# Designing a minibinder against TsaE

How can one small protein satisfy a surface that offers backbone hydrogen bonds, greasy side chains and negative charge side by side? That is the problem posed by this site on TsaE, a tRNA threonylcarbamoyladenosine biosynthesis protein from a Caldilineaceae bacterium. All structures here are models, and every statement about binding is a forecast drawn from them, not a measurement.

Target sequence: MSTPPPSAENVWWWQTTTAVETQALGSAIGKYLQPGMILALYGTLGAGKTALTKGIAAGLGITATVTSPTFVFVNEYATPAGLALIHMDSYRLGEAPNEAALEAFTLGLDEILSRDDVIVVIEWAELVQAFLPADHLQITLRYSEEAPNLREIIGVAHGPVSAACLAAIPHQFDV

Starting binder, 64 residues: MDEDDIIIEVEIRPSPKDPEYVVLYLYLYYSPDHASYLISKVRKDDEEAINAALDIFESIIERL

Co-folded model of the target and the binder:
């Protein structure tokens, strides 16, 4: 059983017990995101990355149905504020880190991540970690075998824009 | 599902980040608010790579 890291200036943790609560946390995060921010989601299969992403989209005011992209497709959703959420899943990239990096470059990942007019959410970000800019928000989702419905969700802000965003998110959030 | 409702667009643009590269996009627009796209970033002087990316796009379009 892992212990959540302690809260610090650039590190926060939350706990959820249902997919609905994970979506509610995502919605709280989404309300504080700014254009140009990149959210890198880490965690095993079934840890709740897509539930969190659905919540983030809802917090941004997106009403379209949010699903995980197929293959290496990138999904783009318009928001009422006029910026877009880009949702991508790097799971299908090459299995070795050097293969994943070459594949990510060929797929133009650096073109997407250099845009300052969108918010990017990347599921399975460990495969493209070398492409992440210095300023990004890392979110790790973990589950416990002893409490299989419990999710530990750890946010780590890398850089000042992400740190300001993380500091603004309430530690407690409504349903 | 009626695939006549999907708008398909292919674009080739110079990379603003890497001037020796072009970026090829295949866009699938499902609604005004929702699109998917595939990207291929290749050297602008590599005709074989450009044609290979376009062939992949064409194959995807044929399966829609």
């Amino acid at each position: 059983m892992s212990t959540p890291p302690p809260s610090a200036e650039n590190v926060w943790w939350w706990q959820t017990t249902t997919a609905v609560e994970t979506q509610a946390l995502g919605s709280a995060i989404g309300k504080y995101l700014q254009p140009g921010m990149i959210l890198a989601l880490y965690g095993t299969l079934g840890a709740g990355k897509t539930a969190l992403t659905k919540g983030i989209a809802a917090g941004l005011g997106i009403t379209a149905t949010v699903t995980s992209p197929t293959f290496v497709f990138v999904n783009e959703y318009a928001t009422p504020a006029g910026l877009a959420l880009i949702h991508m899943d790097s799971y299908r990239l090459g299995e070795a880190p050097n293969e994943a990096a070459l594949e990510a470059f060929t797929l133009g990942l650096d073109e997407i991540l250099s845009r300052d007019d969108v918010i990017v959410v990347i599921e399975w970000a460990e495969l493209v970690q070398a492409f992440l800019p210095a300023d990004h928000l890392q979110i790790t989702l973990r589950y416990s075998e002893e409490a299989p419905n419990l999710r530990e969700i750890i946010g780590v802000a890398h850089g000042p824009v992400s740190a300001a965003c993380l500091a603004a998110i309430p530690h407690q959030f409504d349903v | 599902m009626d695939e006549d409702d999907i708008i398909i667009e292919v674009e080739i643009r110079p990379s603003p980040k890497d001037p020796e590269y072009v970026v090829l996009y295949l866009y699938l627009y499902y609604s005004p608010d929702h699109a998917s796209y595939l990207i291929s970033k290749v050297r602008k002087d590599d005709e074989e790579a450009i044609n290979a990316a376009l062939d992949i796009f064409e194959s995807i379009i044929e399966r829609l």

The binder's third strand pairs with the target strand running through Val74, Glu76 and Ala78. Nearby, the target presents a loop bearing Phe73 and a helical region containing Phe105, Leu107, Ile112 and the acidic pair Asp110 and Glu111.

Each candidate is made from, and compared with, the best design so far, called the incumbent. Mutated residues always belong to the binder.

## Asp18 to Trp, Ser36 to Phe

Problem: What happens when aromatic rings replace small polar groups in a loop and the third strand?

Solution: The candidate is predicted to bind more weakly, and the starting design stays. Asp18 sits near the like charges of target Asp110 and Glu111, while Ser36 hydrogen-bonds to target Asn75. Phenylalanine cannot make that bond, but with no reliable model of the new complex, neither mutation can be singled out.

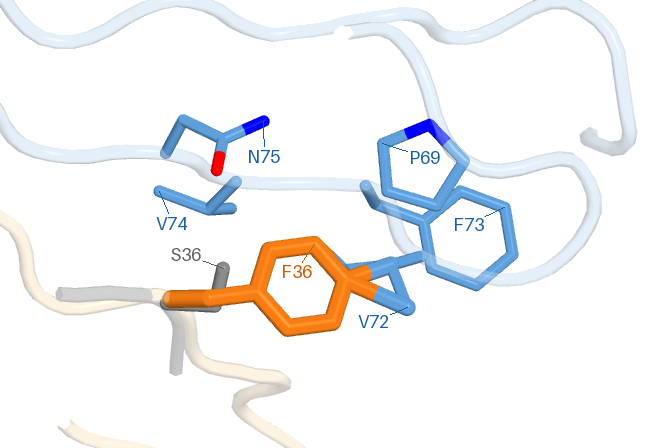
Ser36 to Phe near target Phe73, Val74 and Asn75, with the old side chain gray, the new one orange and target residues blue. The close-ups each come from a single predicted structure, whose polar contacts are dashed; the description keeps to bonds found in a majority of the models.

## Pro16 to Lys, Lys17 to Thr

Problem: How does the loop respond when its lysine shifts back one position and threonine follows it?

Solution: Predicted binding is improved, and this becomes the incumbent. Pro16 only grazes target Glu111, whereas Lys16 hydrogen-bonds to it through the backbone, using an amide hydrogen that proline lacks. Thr17 trades a salt bridge with target Asp110 for hydrogen bonds to both acids. Together, these donors plausibly suit the carboxylates better.

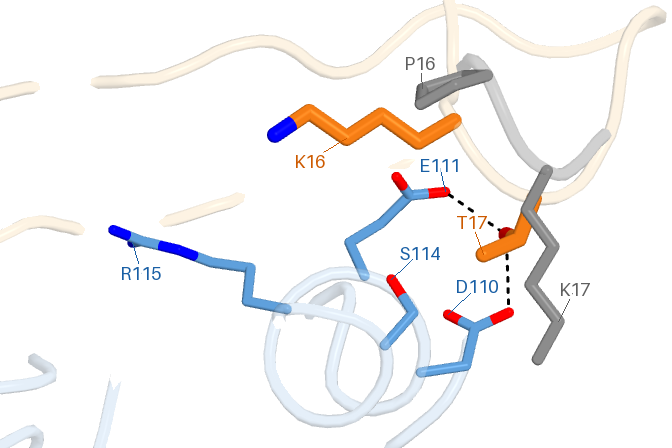
Pro16 to Lys and Lys17 to Thr beside target Asp110 and Glu111.

## Ala35 to Leu, Leu38 to Ile

Problem: What follows from reshaping two aliphatic side chains on the third strand?

Solution: Predicted binding is essentially unchanged, so the incumbent stays. Leu35 keeps the backbone pairing with target Glu76 and adds side-chain contact, to no evident benefit. Ile38 rests against target Val72 and Phe73, as leucine does.

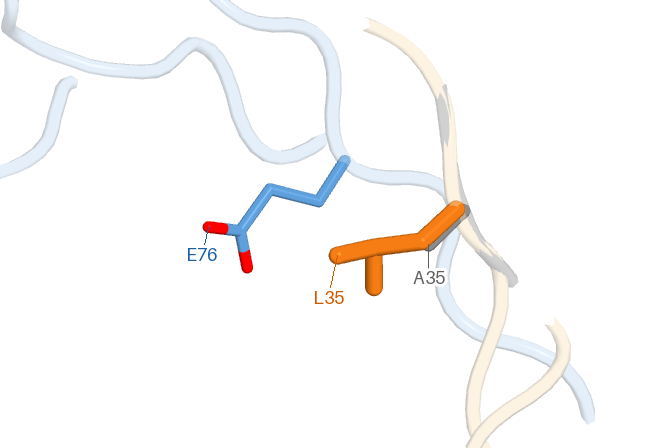
Ala35 to Leu next to target Glu76.

## Leu26 to Tyr, Ile39 to Met

Problem: How does a ring on the second strand combine with a flexible chain on the third?

Solution: The pair is predicted to be tolerated, without displacing the incumbent. Neither residue at 26 touches the target consistently. Met39 keeps target Ile112 but exchanges Leu107 for Gly108. Binder Ile61 and Leu64 reach target Phe73, while binder Lys41 leaves target Thr106, so gains and losses may cancel.

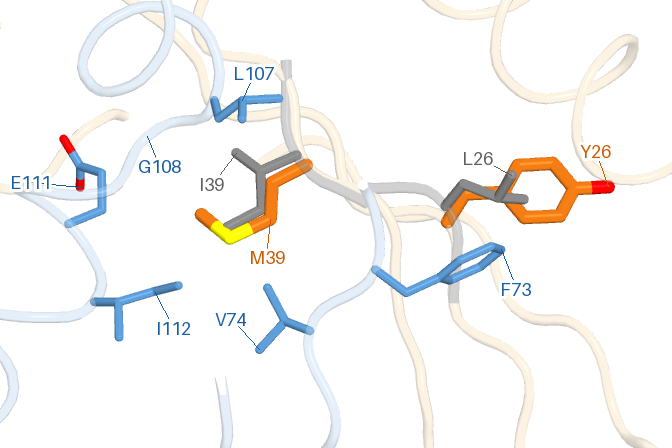
Leu26 to Tyr and Ile39 to Met with target Phe73, Leu107, Gly108 and Ile112.

## Tyr37 to Val, Lys41 to Asn

Problem: What is the effect of shortening two side chains on the third strand?

Solution: Predicted binding is sharply reduced, and the incumbent stays. Tyr37 lies against target Val74 and Glu76. Lys41 stretches along target Phe105, Thr106 and Gly108 and forms salt bridges with Asp110 and Glu111. The candidate has no dependable placement, but valine covers less surface and asparagine lacks lysine's reach and charge.

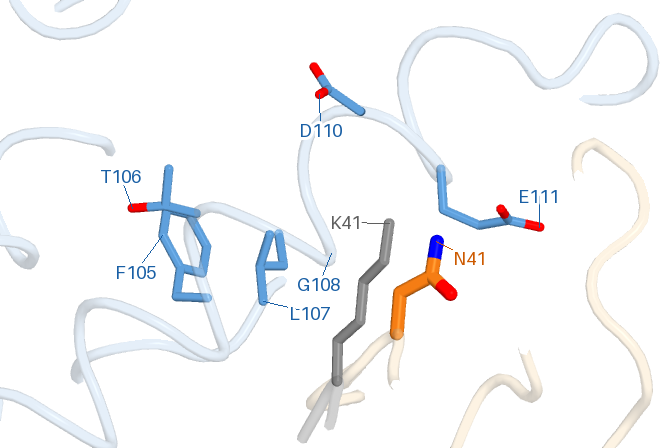
Lys41 to Asn near target Phe105, Asp110 and Glu111.

## Lys16 to Val, Lys41 to Tyr

Problem: How does the binder fare when a loop lysine and a strand lysine become more hydrophobic?

Solution: It is predicted to bind much more weakly and is set aside. The incumbent's Lys16 bonds to target Glu111 through its backbone, which valine could also do, but tyrosine cannot reproduce the salt bridges of Lys41. Lost charge is a reasonable suspect, though the modelled complex is too uncertain to confirm it.

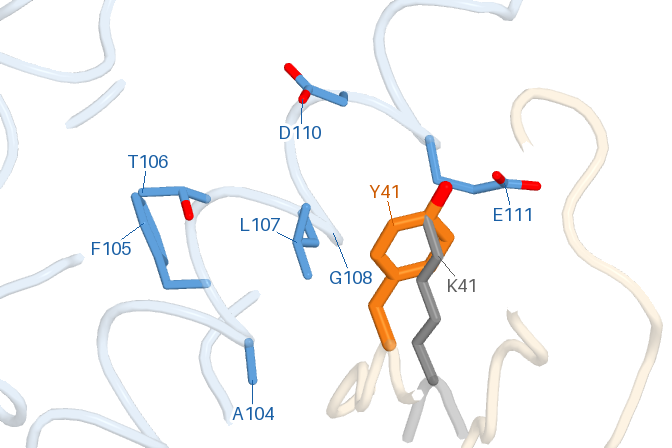
Lys41 to Tyr with target Gly108, Asp110 and Glu111.

## Ile39 to Arg, Ser40 to Glu

Problem: What do adjacent opposite charges do on the third strand?

Solution: They are expected to reduce affinity greatly, so the incumbent holds. Ile39 nestles against target Leu107 and Ile112, and Ser40 only brushes target Thr106. No credible arrangement emerges for the candidate. Burying charges against this largely nonpolar patch would probably be costly.

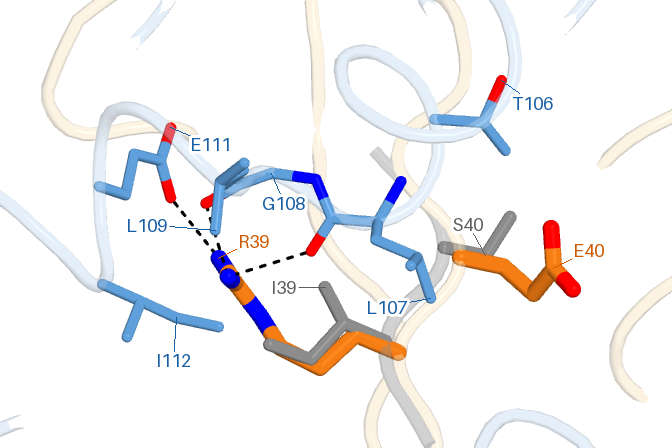
Ile39 to Arg and Ser40 to Glu near target Thr106, Leu107 and Ile112.

## Lys16 to Asn, Lys41 to Asn

Problem: What if the same two lysines become neutral but remain polar?

Solution: This is predicted to be severely damaging, and the candidate is dropped. Again the binder cannot be placed with confidence. Asparagine can donate hydrogen bonds, but polarity alone apparently does not replace long, positive side chains near target Asp110 and Glu111.

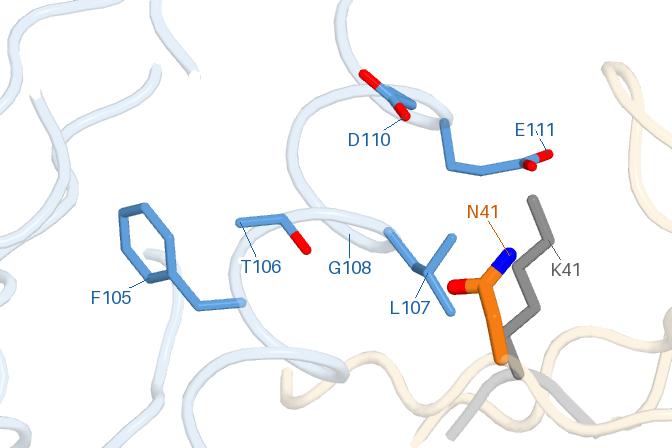
Lys41 to Asn beside target Asp110 and Glu111.

## His34 to Lys, Ile39 to Val

Problem: What comes of lengthening one third-strand residue and trimming another?

Solution: Predicted binding is about the same, and the incumbent remains. Lys34 keeps histidine's contact with target Tyr77, touches Ala64 and hydrogen-bonds to the Thr65 backbone. The shorter Val39 retains target Leu107 but loses Ile112. Binder Tyr37 gains target Ile86 while binder Asp33 loses packing with target Ala78, suggesting an even trade.

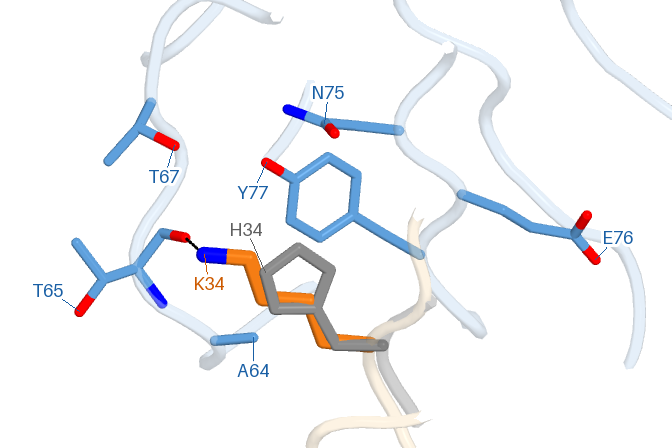
His34 to Lys with target Ala64, Thr65 and Tyr77.

## His34 to Gln, Tyr37 to Arg

Problem: How do flexible polar chains compare with two rings on the third strand?

Solution: The candidate is predicted to bind far more weakly and is not kept. His34 normally meets target Tyr77, and Tyr37 covers target Val74 and Glu76. Arginine might pair with that glutamate, but it also brings charge toward the nonpolar valine. Without a trustworthy model, the cause stays open.

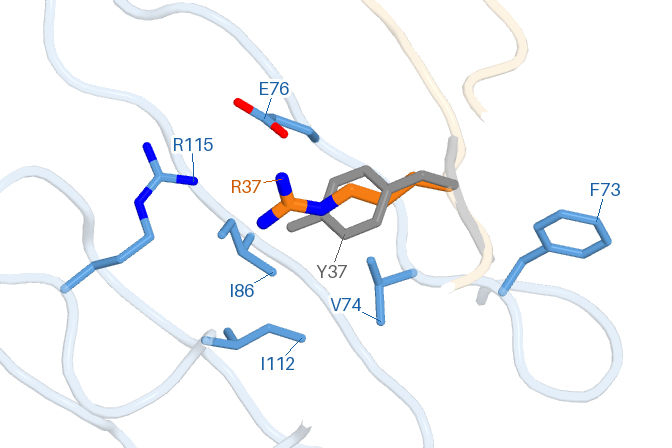
Tyr37 to Arg near target Val74, Glu76 and Ile112.

## Tyr21 to Val, His34 to Thr

Problem: What happens when short, branched residues replace rings on the second and third strands?

Solution: Predicted binding is strongly reduced, leaving the incumbent in place. Tyr21 leans on target Phe105 and His34 on target Tyr77, at opposite ends of the site. Shortening both may remove too much contact, although no reliable complex is available to check.

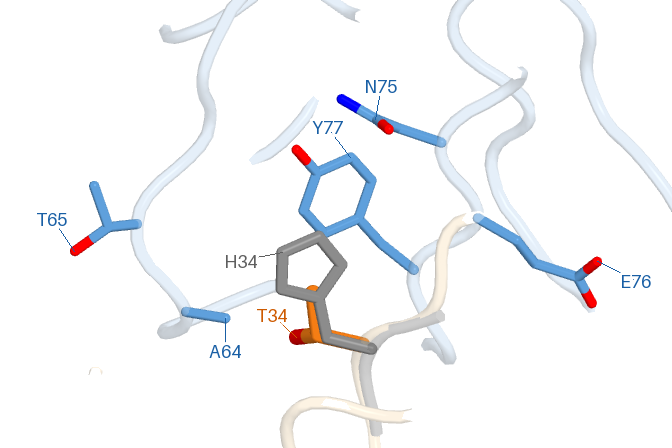
His34 to Thr near target Asn75 and Tyr77.

## Val23 to Leu, Tyr37 to Asn

Problem: How does a larger aliphatic residue on the second strand combine with a small amide on the third?

Solution: The mutations are predicted to be tolerated, and the incumbent stays. Leu23 touches target Glu111 as valine does. Asn37 keeps the backbone pairing with target Val74 and replaces ring packing with a hydrogen bond to Glu76, while binder Leu26 gains target Phe73. In this setting, position 37 can do without a ring.

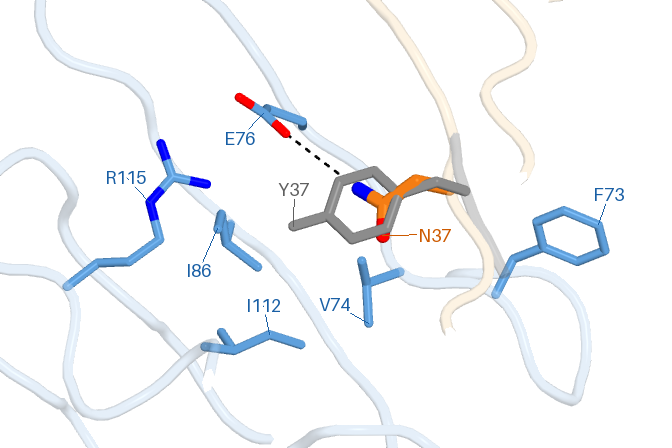
Tyr37 to Asn with target Val74 and Glu76.

## Tyr37 to Trp, Lys41 to Leu

Problem: What results from making two third-strand positions more hydrophobic?

Solution: The pair is expected to reduce affinity markedly and is discarded. Leucine cannot form salt bridges with target Asp110 and Glu111, and tryptophan may crowd the space beside target Val74. The binder's position is too uncertain to separate these explanations.

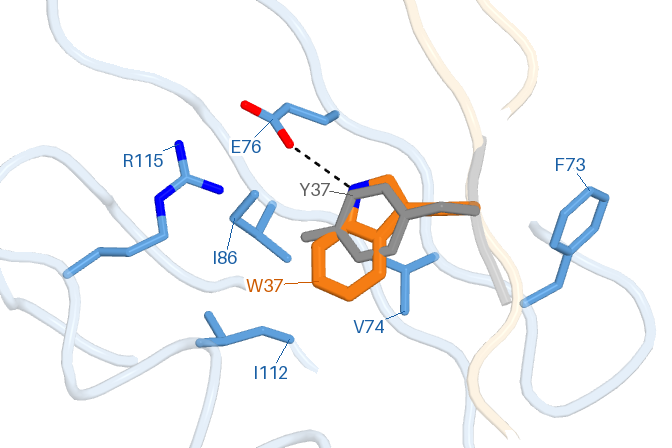
Tyr37 to Trp near target Val74, Ile86 and Ile112.

## His34 to Phe, Ser40 to Phe

Problem: What does phenylalanine do near each end of the third strand?

Solution: The candidate is predicted to bind more tightly and becomes the incumbent. Phe34 keeps target Tyr77 and adds Asn75. Where Ser40 scarcely reaches target Thr106, Phe40 settles against Leu107. Binder Lys41 loses its packing with target Thr106, but the extra buried surface probably outweighs this. Either ring, or both, may be responsible.

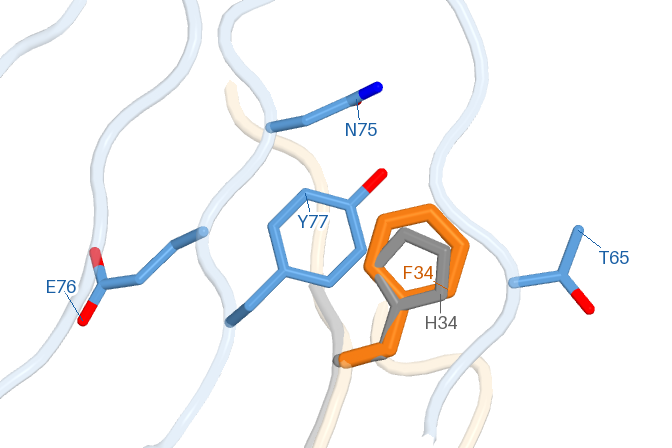
His34 to Phe beside target Asn75 and Tyr77.

## Asp18 to Gly, Phe34 to Trp

Problem: What follows from removing a loop side chain and enlarging a strand ring?

Solution: Predicted binding is effectively unchanged, so neither mutation is kept. Gly18 removes a negative charge near target Asp110 and Glu111 but makes no lasting contact. Trp34 adds target Ala64, and binder Thr17 presses against target Asp110, while binder Asp33 loses packing with target Ala78. These contacts do not explain why relieving repulsion brings no net gain.

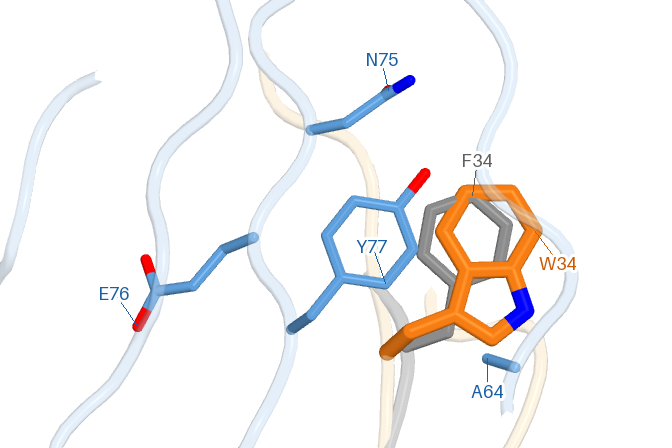
Phe34 to Trp with target Ala64, Asn75 and Tyr77.

## Asp18 to Asn, Ala35 to Val

Problem: How does an amide in the loop combine with a branched residue on the third strand?

Solution: The combination is expected to enhance affinity and is carried forward. Asn18 sheds the charge near the target's acids and touches target Phe105. Val35, a good strand former, keeps the backbone pairing with target Glu76 and adds side-chain contact. Binder Ser36 and Tyr37 gain hydrogen bonds to the target's Val74 backbone and Glu76, respectively. Since Gly18 and Leu35 showed no gain in their candidates, charge removal or added contact alone may not be the explanation.

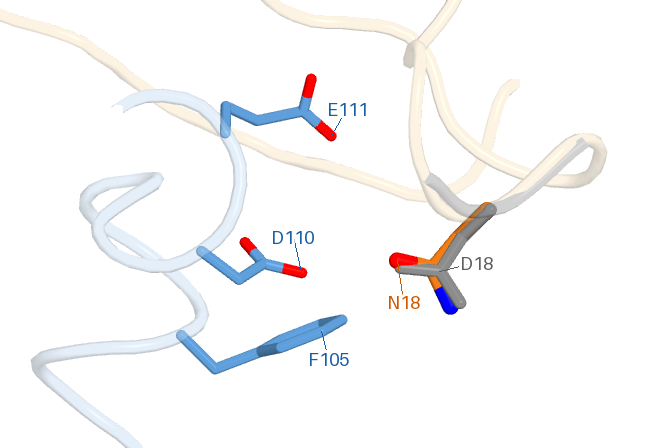
Asp18 to Asn near target Phe105, Asp110 and Glu111.

## Tyr21 to Arg, Leu38 to Tyr

Problem: What happens when the second strand loses a tyrosine and the third gains one?

Solution: Predicted binding is reduced, and the incumbent stands. Arg21 gives up target Phe105 and only skims Leu107. Tyr38 adds target Phe71 to Val72 and Phe73. Binder Ile39 moves from target Leu107 to Phe105 and Gly108, and Tyr37 reaches target Ile112, while Asn18 and Ser36 lose their recent gains. The contacts alone give no clear cause.

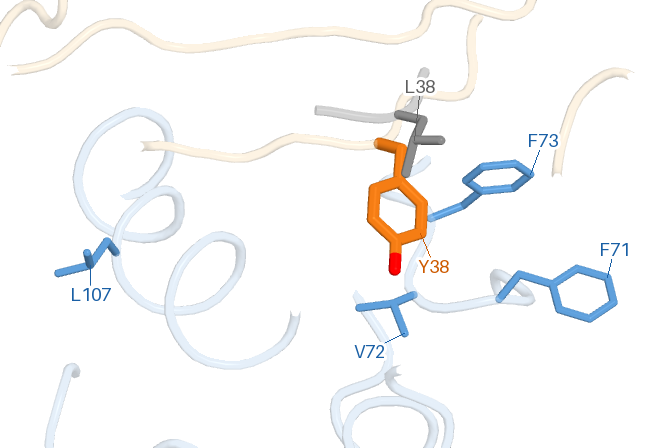
Leu38 to Tyr with target Phe71, Val72 and Phe73.

## Tyr21 to Arg, Tyr37 to Phe

Problem: How does the same arginine fare alongside a third-strand ring without its hydroxyl?

Solution: This pairing is predicted to be advantageous and becomes the incumbent. Arg21 again makes little contact. Phe37 gives up target Glu76, keeps Val74 and reaches Ile112, a fitting partner for a nonpolar ring. Binder Ile39 leaves target Leu107 for Phe105, Gly108 and Glu111, and Asn18 and Ser36 lose the same contacts as before. Because both candidates share Arg21, the difference points to Phe37 with Leu38 being preferable to tyrosine at both positions.

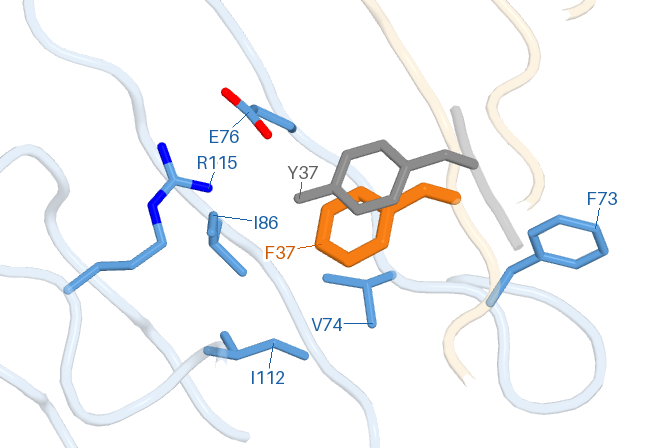
Tyr37 to Phe with target Val74, Glu76 and Ile112.

## Leu26 to Met, Lys41 to Tyr

Problem: What do methionine on the second strand and tyrosine on the third do in this background?

Solution: The candidate is predicted to bind much more weakly and is not adopted. Met26 touches target Phe73, as Leu26 now does. Tyr41 preserves lysine's backbone bond with target Ala104 and its packing with Leu107, Gly108 and Glu111, but the salt bridges vanish. Binder Thr17 also releases target Asp110, while Phe37 gains contact with target Glu76. With so much packing intact, the lost polar network is the likeliest cause.

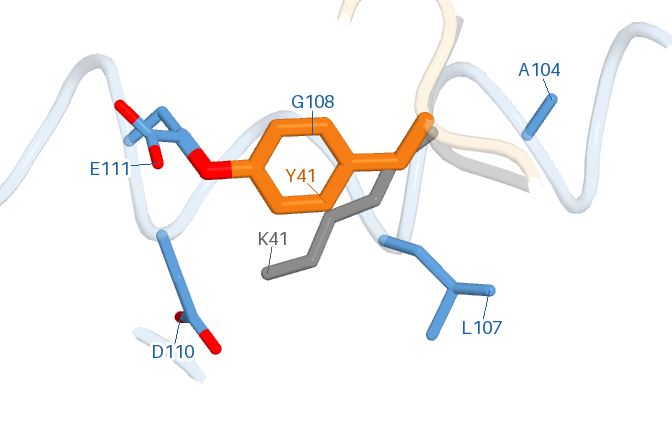
Lys41 to Tyr with target Ala104, Asp110 and Glu111.

## What this target wants

The best design overall is the incumbent completed by Tyr21 to Arg and Tyr37 to Phe. It also carries Lys16, Thr17, Asn18, Phe34, Val35 and Phe40. Its interface is modelled with confidence, and it is predicted to bind far more tightly than the starting design.

Final sequence: MDEDDIIIEVEIRPSKTNPERVVLYLYLYYSPDFVSFLIFKVRKDDEEAINAALDIFESIIERL

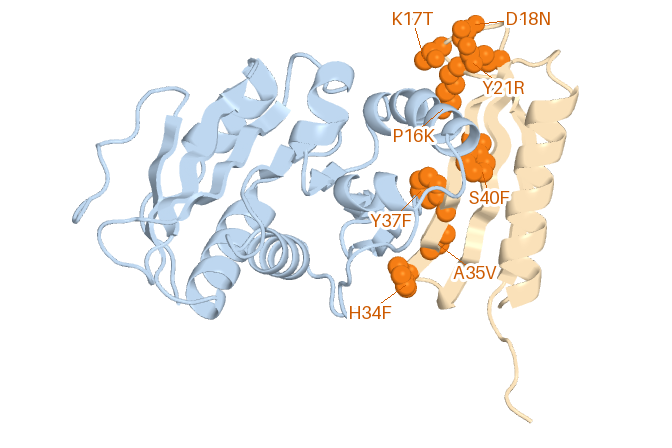
The final complex, with the target pale blue, the binder pale orange and side chains that differ from the start as orange spheres.

The predictions favor a paired strand, with binder positions 33, 35 and 37 making backbone hydrogen bonds to target Ala78, Glu76 and Val74, and Ser36 bonding to target Asn75. Around it they favor nonpolar side chains: Phe34 against target Tyr77, Phe37 and Ile39 against target Ile112, and Phe40 against target Ala101, Ala104 and Phe105. Binder Leu26, Leu28, Leu38 and Ile60 surround target Phe73.

At target Asp110 and Glu111, the predictions favor hydrogen-bond donors at binder positions 15 to 17, a neutral asparagine at 18 and, most consistently, lysine at 41. Every candidate replacing that lysine is predicted to bind far more weakly, although each also carries another mutation.

The computed results argue against charging positions 39 and 40 together, shortening 21 and 34 together, or assuming that a larger ring helps at 36, 37 or 38. They favor nonpolar packing along the strand that leaves the charged and hydrogen-bonding partners of the target's acids in place.